# Reading a nanobody interface, swap by swap

A phenylalanine sits in a loop at the very end of the target, just past a helix bearing leucines and a glutamate. The target is an Acidobacteriota protein containing an antitoxin Xre/MbcA/ParS-like toxin-binding domain, and the binder is a nanobody. All structures and outcomes here are model predictions, and experiments might disagree.

Target sequence: MAQATVVHKIAPEKTRRPAIHRGAEDTVSKKKATHLFAAVAQGSPIPAGRLRAEIIPDSSWKRSGATLSPSASQSALRLQRVLTLAEAVWGEKEPAVNWLNTPHPELRGATPYSLLKTESGGRAVEDLLIALEHGFAV

Starting nanobody: QVQLVESGGGLVQAGDSLRLSCAASGRTGSIVTMGWFRQAPGKERERVASIRLFAGRTDYADSVKGRFTISRDNAKRTLYLQMNTLKPEDTAVYYCAALDANLRTYWGQGTQVTVSS

Folding the sequences together gives this model.
């Protein structure tokens, strides 16, 4: 307990549930993603298009029709989950978005937001936020 | 870095009250949770109370619920633990702790609380 500041819980090795990303709810419309990036931009001096380009490249965005590709959809859903977690930690949207867009020395000057462009970076941000939400009280 | 300095410990009788303070200094802007831990001789350090600085949620160990209250004063960057109805079982070194947004935990030096019967 003394020097242990984070409790890592090993997830069960096997989930009994089938994969859920085959349905329409596992894909994201371009319209819904646009609203998501606009919401992030409200708490940021960075325009929504630039925020989107950080995690969904221009080429992928422009190729999309009404529905994002599976990989772009995963990136948008990752951002949505991260925003929900961050708002729980900071209590409101504006400071949560500020945290996401603040460079950190421990991330080599990267922002938590920029880590969302990859699955592994997004998992690291989610794990950090989950640990912060548990704090000392877990 | 963050420095935490506890004060307010001492020797009291069972049934008395005591208020601990923890002054925080340094780069405190990234702290998201603060709390009090205690360690009695020969026992492991245990969480007593914690407070989420932004969300405001407090959590308490079952052994102190209803008797202890955690609070803070943002202007003074000070965390408090009001300890009422003290029991000999509350005898321990009490530590202030802070958790930053990168999951680093900072500890104070501790302050002794001794409750005699």
């Amino acid at each position: 307990m003394a020097q242990a500041t984070v409790v890592h819980k090993i997830a069960p090795e096997k989930t009994r549930r089938p994969a859920i990303h085959r349905g329409a709810e596992d894909t994201v419309s371009k319209k819904k993603a646009t609203h998501l990036f606009a919401a992030v931009a409200q708490g940021s001096p960075i325009p929504a298009g630039r925020l989107r380009a950080e995690i969904i490249p221009d080429s992928s965005w422009k190729r999309s029709g009404a529905t994002l590709s599976p990989s772009a959809s995963q990136s948008a859903l990752r951002l949505q989950r991260v925003l929900t977690l961050a708002e729980a930690v900071w209590g409101e949207k504006e400071p949560a978005v500020n945290w996401l867009n603040t460079p950190h020395p421990e991330l080599r000057g990267a922002t938590p937001y920029s880590l969302l462009k990859t699955e592994s970076g997004g998992r690291a941000v989610e794990d950090l936020l989950i640990a912060l939400e548990h704090g000392f009280a877990v | 870095q963050v420095q935490l300095v506890e004060s307010g410990g001492g020797l009291v009788q069972a049934g008395d009250s005591l208020r601990l303070s923890c002054a925080a200094s340094g780069r405190t802007g990234s702290i998201v949770t603060m709390g009090w831990f205690r360690q009695a001789p020969g026992k492991e350090r245990e969480r007593v109370a914690s407070i989420r600085l932004f969300a405001g949620r407090t959590d308490y160990a079952d052994s102190v619920k209803g008797r202890f209250t955690i609070s803070r004063d943002n202007a003074k960057r000070t965390l408090y633990l009001q300890m009422n109805t003290l029991k000999p079982e509350d005898t321990a070194v009490y530590y202030c702790a802070a958790l930053d947004a990168n999951l680093r935990t900072y500890w104070g030096q501790g302050t002794q609380v001794t409750v005699s019967s």

Numbering is sequential along each chain, without an antibody scheme. Every swap was made in the binder, and each candidate was compared with its parent, the best design up to that point.

## 1. F54I

In CDR2, the binder's F54 rested against target W90. With isoleucine there, the modelled interaction got weaker. No reliable pose emerged, so a lost aromatic pairing is only a guess at the cause.

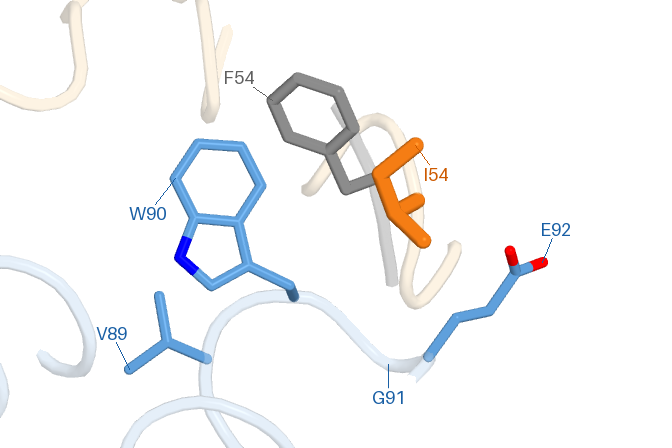
F54I near target V89, W90 and G91, with the old side chain gray, the new one orange and target residues blue. These views use one predicted model apiece and draw its polar contacts as dashes; the text counts only contacts that most of the models share.

## 2. L99E

L99 in CDR3 lay against target L132, G135 and F136. The glutamate candidate came out ahead in the prediction and became the parent. E99 still touched F136 and added hydrogen bonds to the target backbone at F136 and A137. Exposed backbone probably suits a polar partner, which leucine cannot provide.

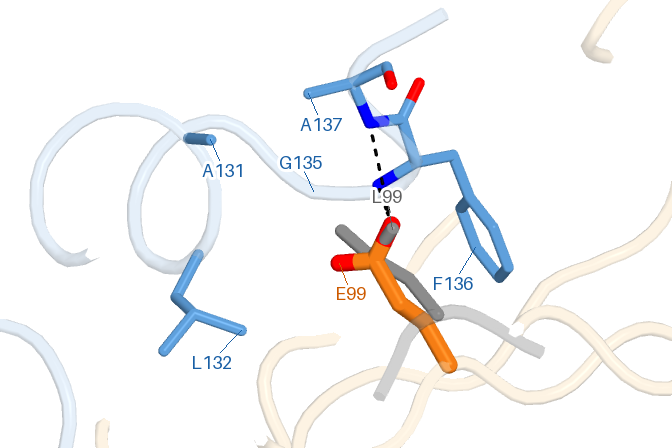
L99E beside target L132, G135, F136 and A137.

## 3. A55V + D100P

A55 in CDR2 grazed target A88, V89 and G91, while D100 in CDR3 brushed target L132. The predicted effect was strongly negative, with no dependable pose. Valine may have crowded the target, or proline may have distorted CDR3.

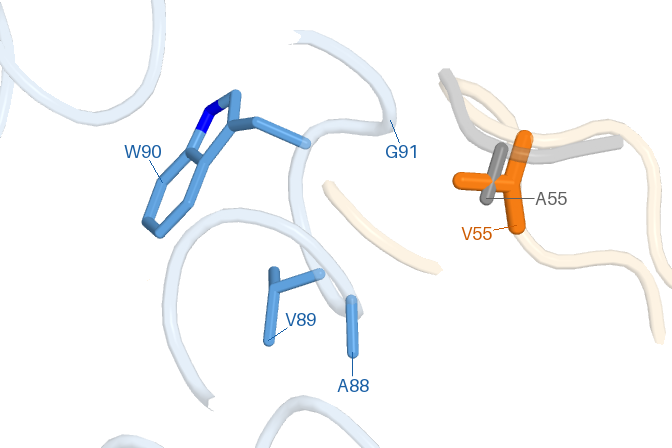
A55V near target A88, V89, W90 and G91.

## 4. G29D + R52K + A101V

G29 in CDR1 had no lasting contact, R52 in CDR2 hydrogen-bonded to the backbone of target E133 and H134, and A101 in CDR3 touched target W90. This candidate was predicted to bind more tightly, and all three swaps were carried forward.

K52 kept both bonds and leaned on E133, D29 stayed clear, and V101 only skimmed target W90, H104, L128 and L132. These modest changes do not explain the gain.

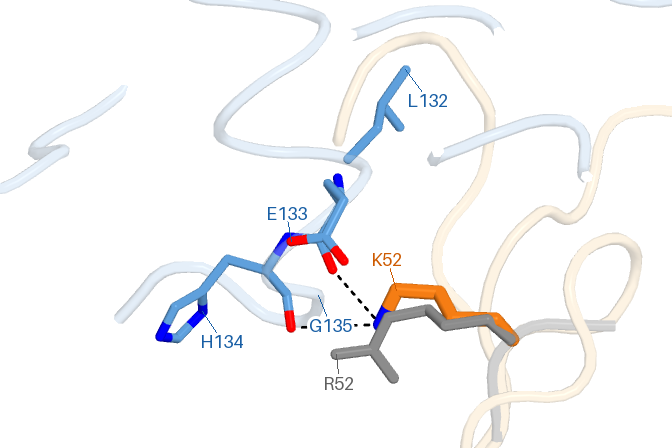
R52K beside target L132, E133 and H134.

## 5. L103M

The binder's L103, in CDR3, nestled against target L128, A131 and L132. Methionine came out behind in the prediction. It kept both leucine contacts but lost A131, suggesting that a branched side chain fits this hydrophobic helix face better.

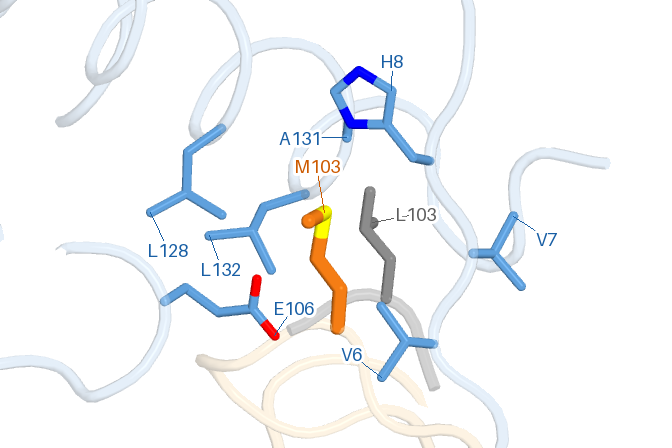
L103M against target L128, A131 and L132.

## 6. F54I

Isoleucine again replaced the F54 that touched target W90, now in the updated parent. Predicted binding was essentially unchanged, and the parent stayed. I54 reached target W90 and P95, so an aromatic ring appeared dispensable in this background. The same swap can fare differently as its surroundings change.

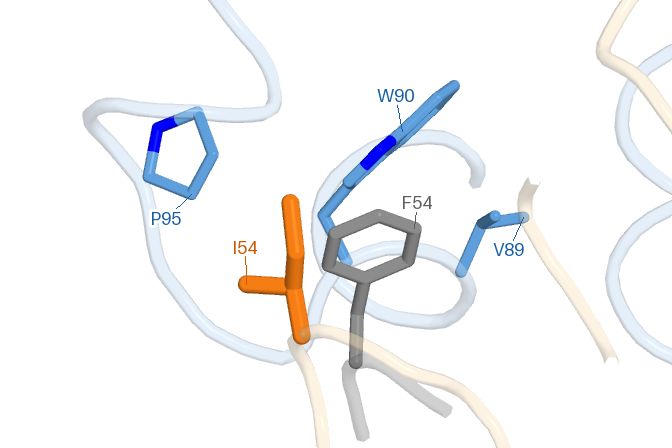
F54I with target V89, W90 and P95.

## 7. I31L + F54T + E99Q

I31 in CDR1 had no stable contact, F54 touched target W90, and E99 lay on target F136 and bonded to its backbone. Together, the swaps weakened the modelled interaction.

T54 and Q99 preserved those contacts, and L31 remained clear, but binder R57 moved its backbone bond from target E133 to A88. That shift or the lost charge at 99 may have mattered, though no swap was isolated.

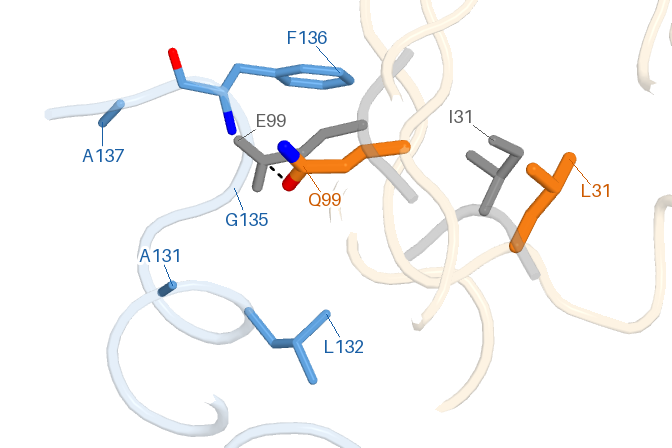
E99Q and I31L, shown with target G135, F136 and A137.

## 8. K52R

K52 touched target E133 and bonded to the backbone of E133 and H134. Restoring arginine made little difference to the prediction, so lysine stayed. Both bonds survived, suggesting that either long, positive side chain serves, and that candidate 4's gain owed more to its other swaps.

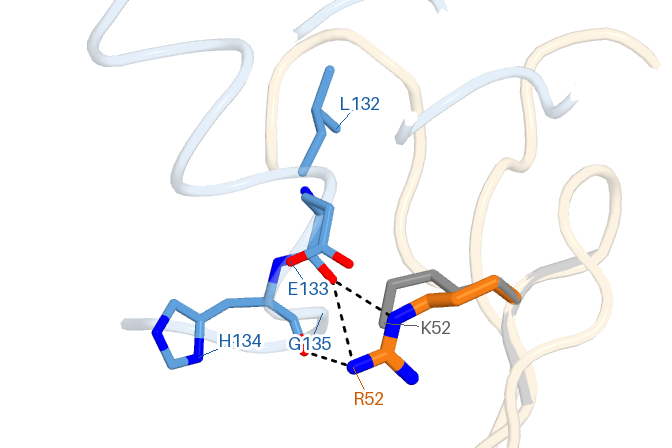
K52R beside target E133 and H134.

## 9. F54L + R57K + L103Y

F54 touched target W90, and L103 covered target L128, A131 and L132. R57, in CDR2, held target E133 by a salt bridge and a backbone hydrogen bond. The candidate was predicted to bind more weakly.

L54 added target P95, while Y103 added target E106 and a bond to the L128 backbone. K57 kept the salt bridge but lost the hydrogen bond, one possible cause. Extra contacts alone did not make a better design.

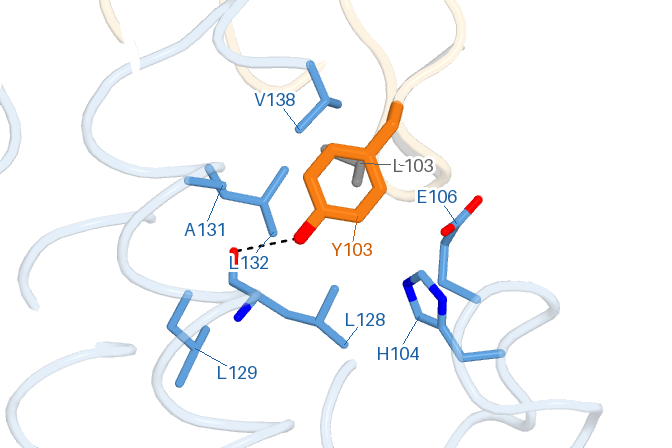
L103Y near target E106, L128, A131 and L132, with the old binder laid onto the new pose.

## 10. M34I + R57Q

M34 in CDR1 made slight contact with target F136, and R57 had its double grip on target E133. The modelled interaction became much weaker. I34 still grazed F136, but Q57 had no steady partner. Neutral glutamine cannot form a salt bridge, making it the likelier culprit.

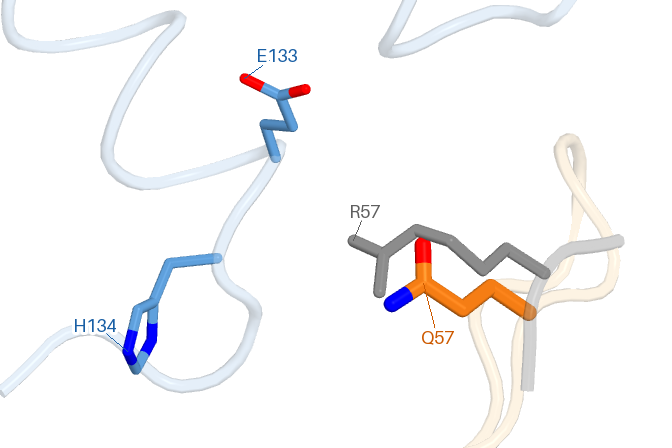
R57Q near target E133 and H134.

## 11. T33R + L103T

T33 in CDR1 sat against target F136, and L103 against target L128, A131 and L132. This pair fell far behind in the prediction.

The pose shifted. R33 bonded to the backbone of target L132 and E133, binder S50 lost F136, and T103 kept only L132. A bulky arginine may have displaced the binder, while threonine was probably too small and polar for the helix face.

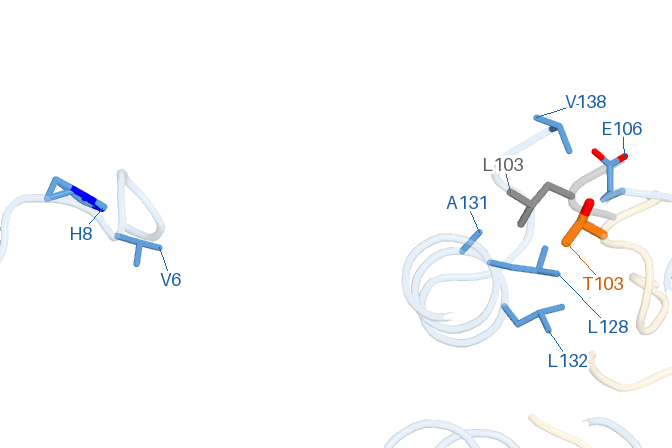
L103T beside target L128, A131 and L132.

## 12. K52T + A55D + R57K

K52 and R57 both engaged target E133, while A55 skimmed target A88, V89 and G91. The predicted effect was sharply negative, and no trustworthy pose was found. Shortening 52, losing arginine's hydrogen-bonding reach at 57 and adding an acid at 55 could each have contributed.

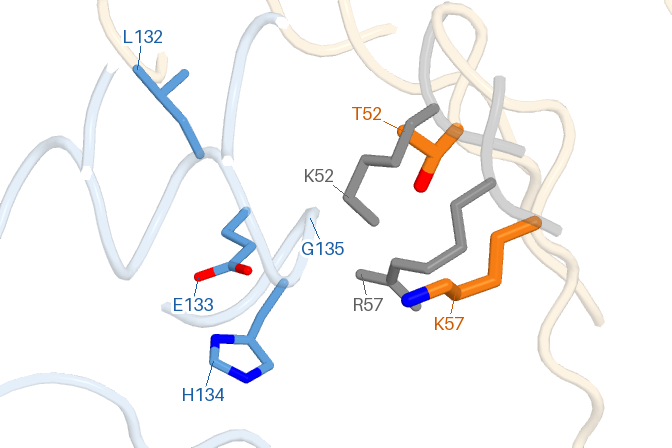
K52T and R57K near target L132, E133 and H134.

## 13. N102I + L103E

In CDR3, N102 hydrogen-bonded to target E106, and L103 covered target L128, A131 and L132. Predicted binding was far weaker, and the pose was uncertain. Isoleucine cannot make asparagine's side-chain bond, and glutamate would put charge on a greasy surface, so both are suspects.

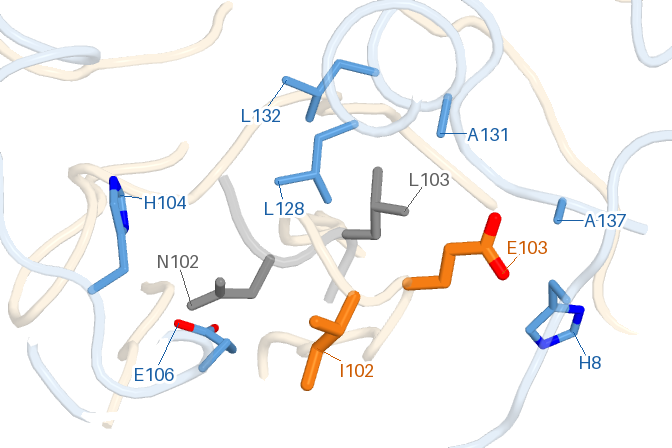
L103E and N102I with target E106, L128, A131 and L132.

## 14. S50V + F54T

S50 in CDR2 touched target F136, and F54 touched target W90. The modelled interaction got stronger, making this candidate the parent.

Both new residues kept their partners. Binder R47 gained hydrogen bonds to target H134, and K52 moved a backbone bond from H134 to L132. Valine plausibly gives the F136 ring a more hydrophobic wall than serine, although the credit cannot be divided between the swaps.

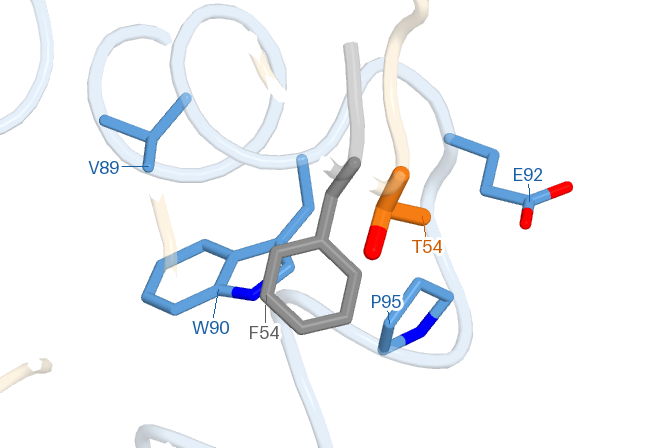
F54T beside target V89, W90 and P95.

## 15. T105V

T105, late in CDR3, touched target F136. Valine left the prediction about level and was not kept. The similarly shaped side chain held that contact, so threonine's hydroxyl seems to matter little.

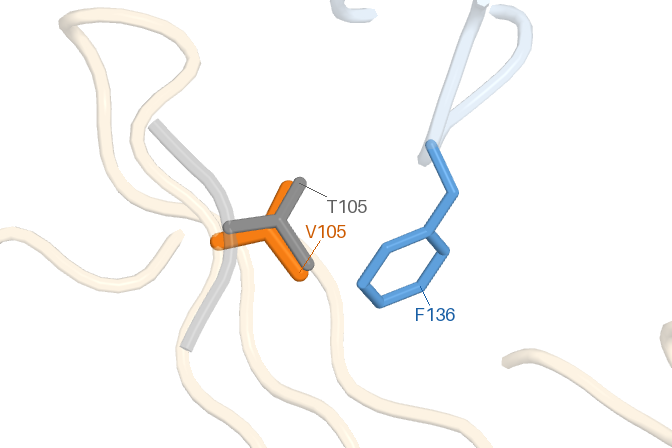
T105V against target F136.

## 16. E99I + V101G + L103W

E99 touched target G135 and F136 and bonded to the F136 backbone. V101 now rested on target W99, and L103 still covered target L128, A131 and L132. The candidate came out far behind in the prediction, without a credible pose. Losing a hydrogen bond, removing a side chain and adding a bulky ring are all possible causes.

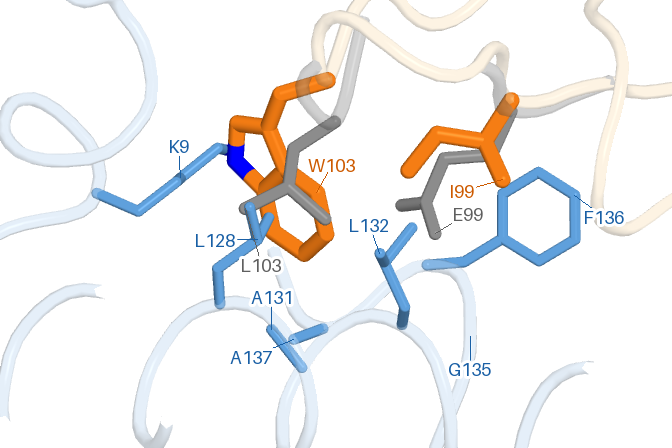
L103W and E99I laid onto the earlier design's pose, near target L128, L132 and F136.

## 17. E99F

Phenylalanine replaced E99, which lay against target G135 and F136 and bonded to the latter's backbone. This candidate was predicted to bind much more weakly.

F99 touched target L132, G135 and F136 but made no hydrogen bond, and binder R47 lost its bonds to target H134. Together with candidate 2, this suggests that hydrophobic packing cannot replace the polar interaction here.

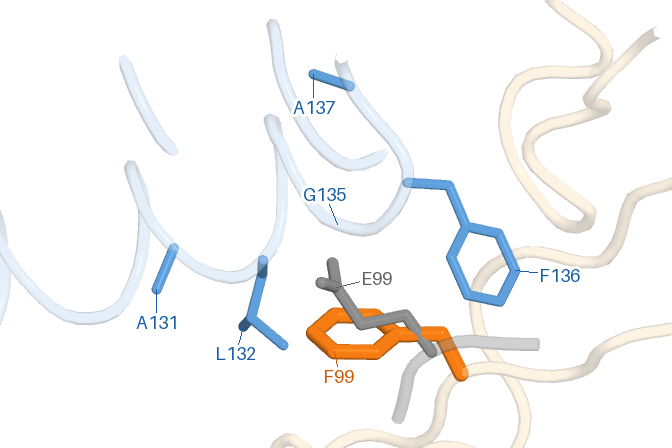
E99F beside target L132, G135 and F136.

## What the target wants

Candidate 14 was the best overall, carrying G29D + S50V + R52K + F54T + L99E + A101V. It came out far ahead of the start in the prediction, with a moderately confident interface.

Final nanobody: QVQLVESGGGLVQAGDSLRLSCAASGRTDSIVTMGWFRQAPGKERERVAVIKLTAGRTDYADSVKGRFTISRDNAKRTLYLQMNTLKPEDTAVYYCAAEDVNLRTYWGQGTQVTVSS

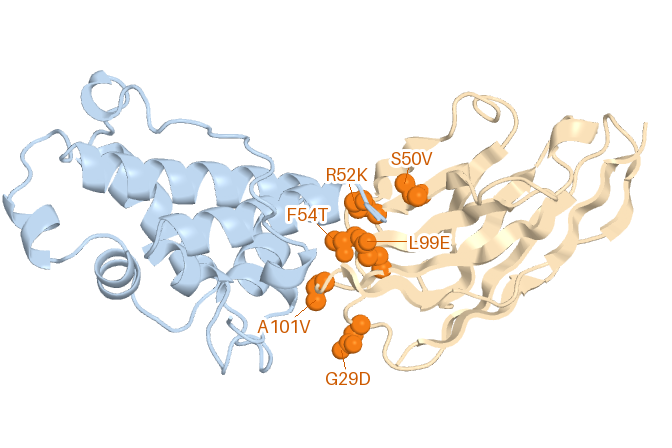
The whole final complex, with the target pale blue, the binder pale orange and side chains that differ from the start as orange spheres.

The predictions favor enclosing target F136 with binder F37 and compact residues: T33, V50, A97 and threonine or valine at 105. They favor glutamate at binder position 99 to meet the nearby backbone, with R47 bonding to target H134 and G135.

Around target E133, they favor positive side chains: arginine at binder position 57, and lysine or arginine at 52. Target L128, A131 and L132 were best served by leucine at 103, while V101 met target W99. At target W90, the small T54 and A55 sufficed.

The predictions argue against hydrophobic residues at binder position 99 and methionine at 103. Other replacements at 103, a bulky 33, a shortened 52, a larger 55, proline at 100 and loss of arginine at 57 also look risky, though these were tested only in combinations.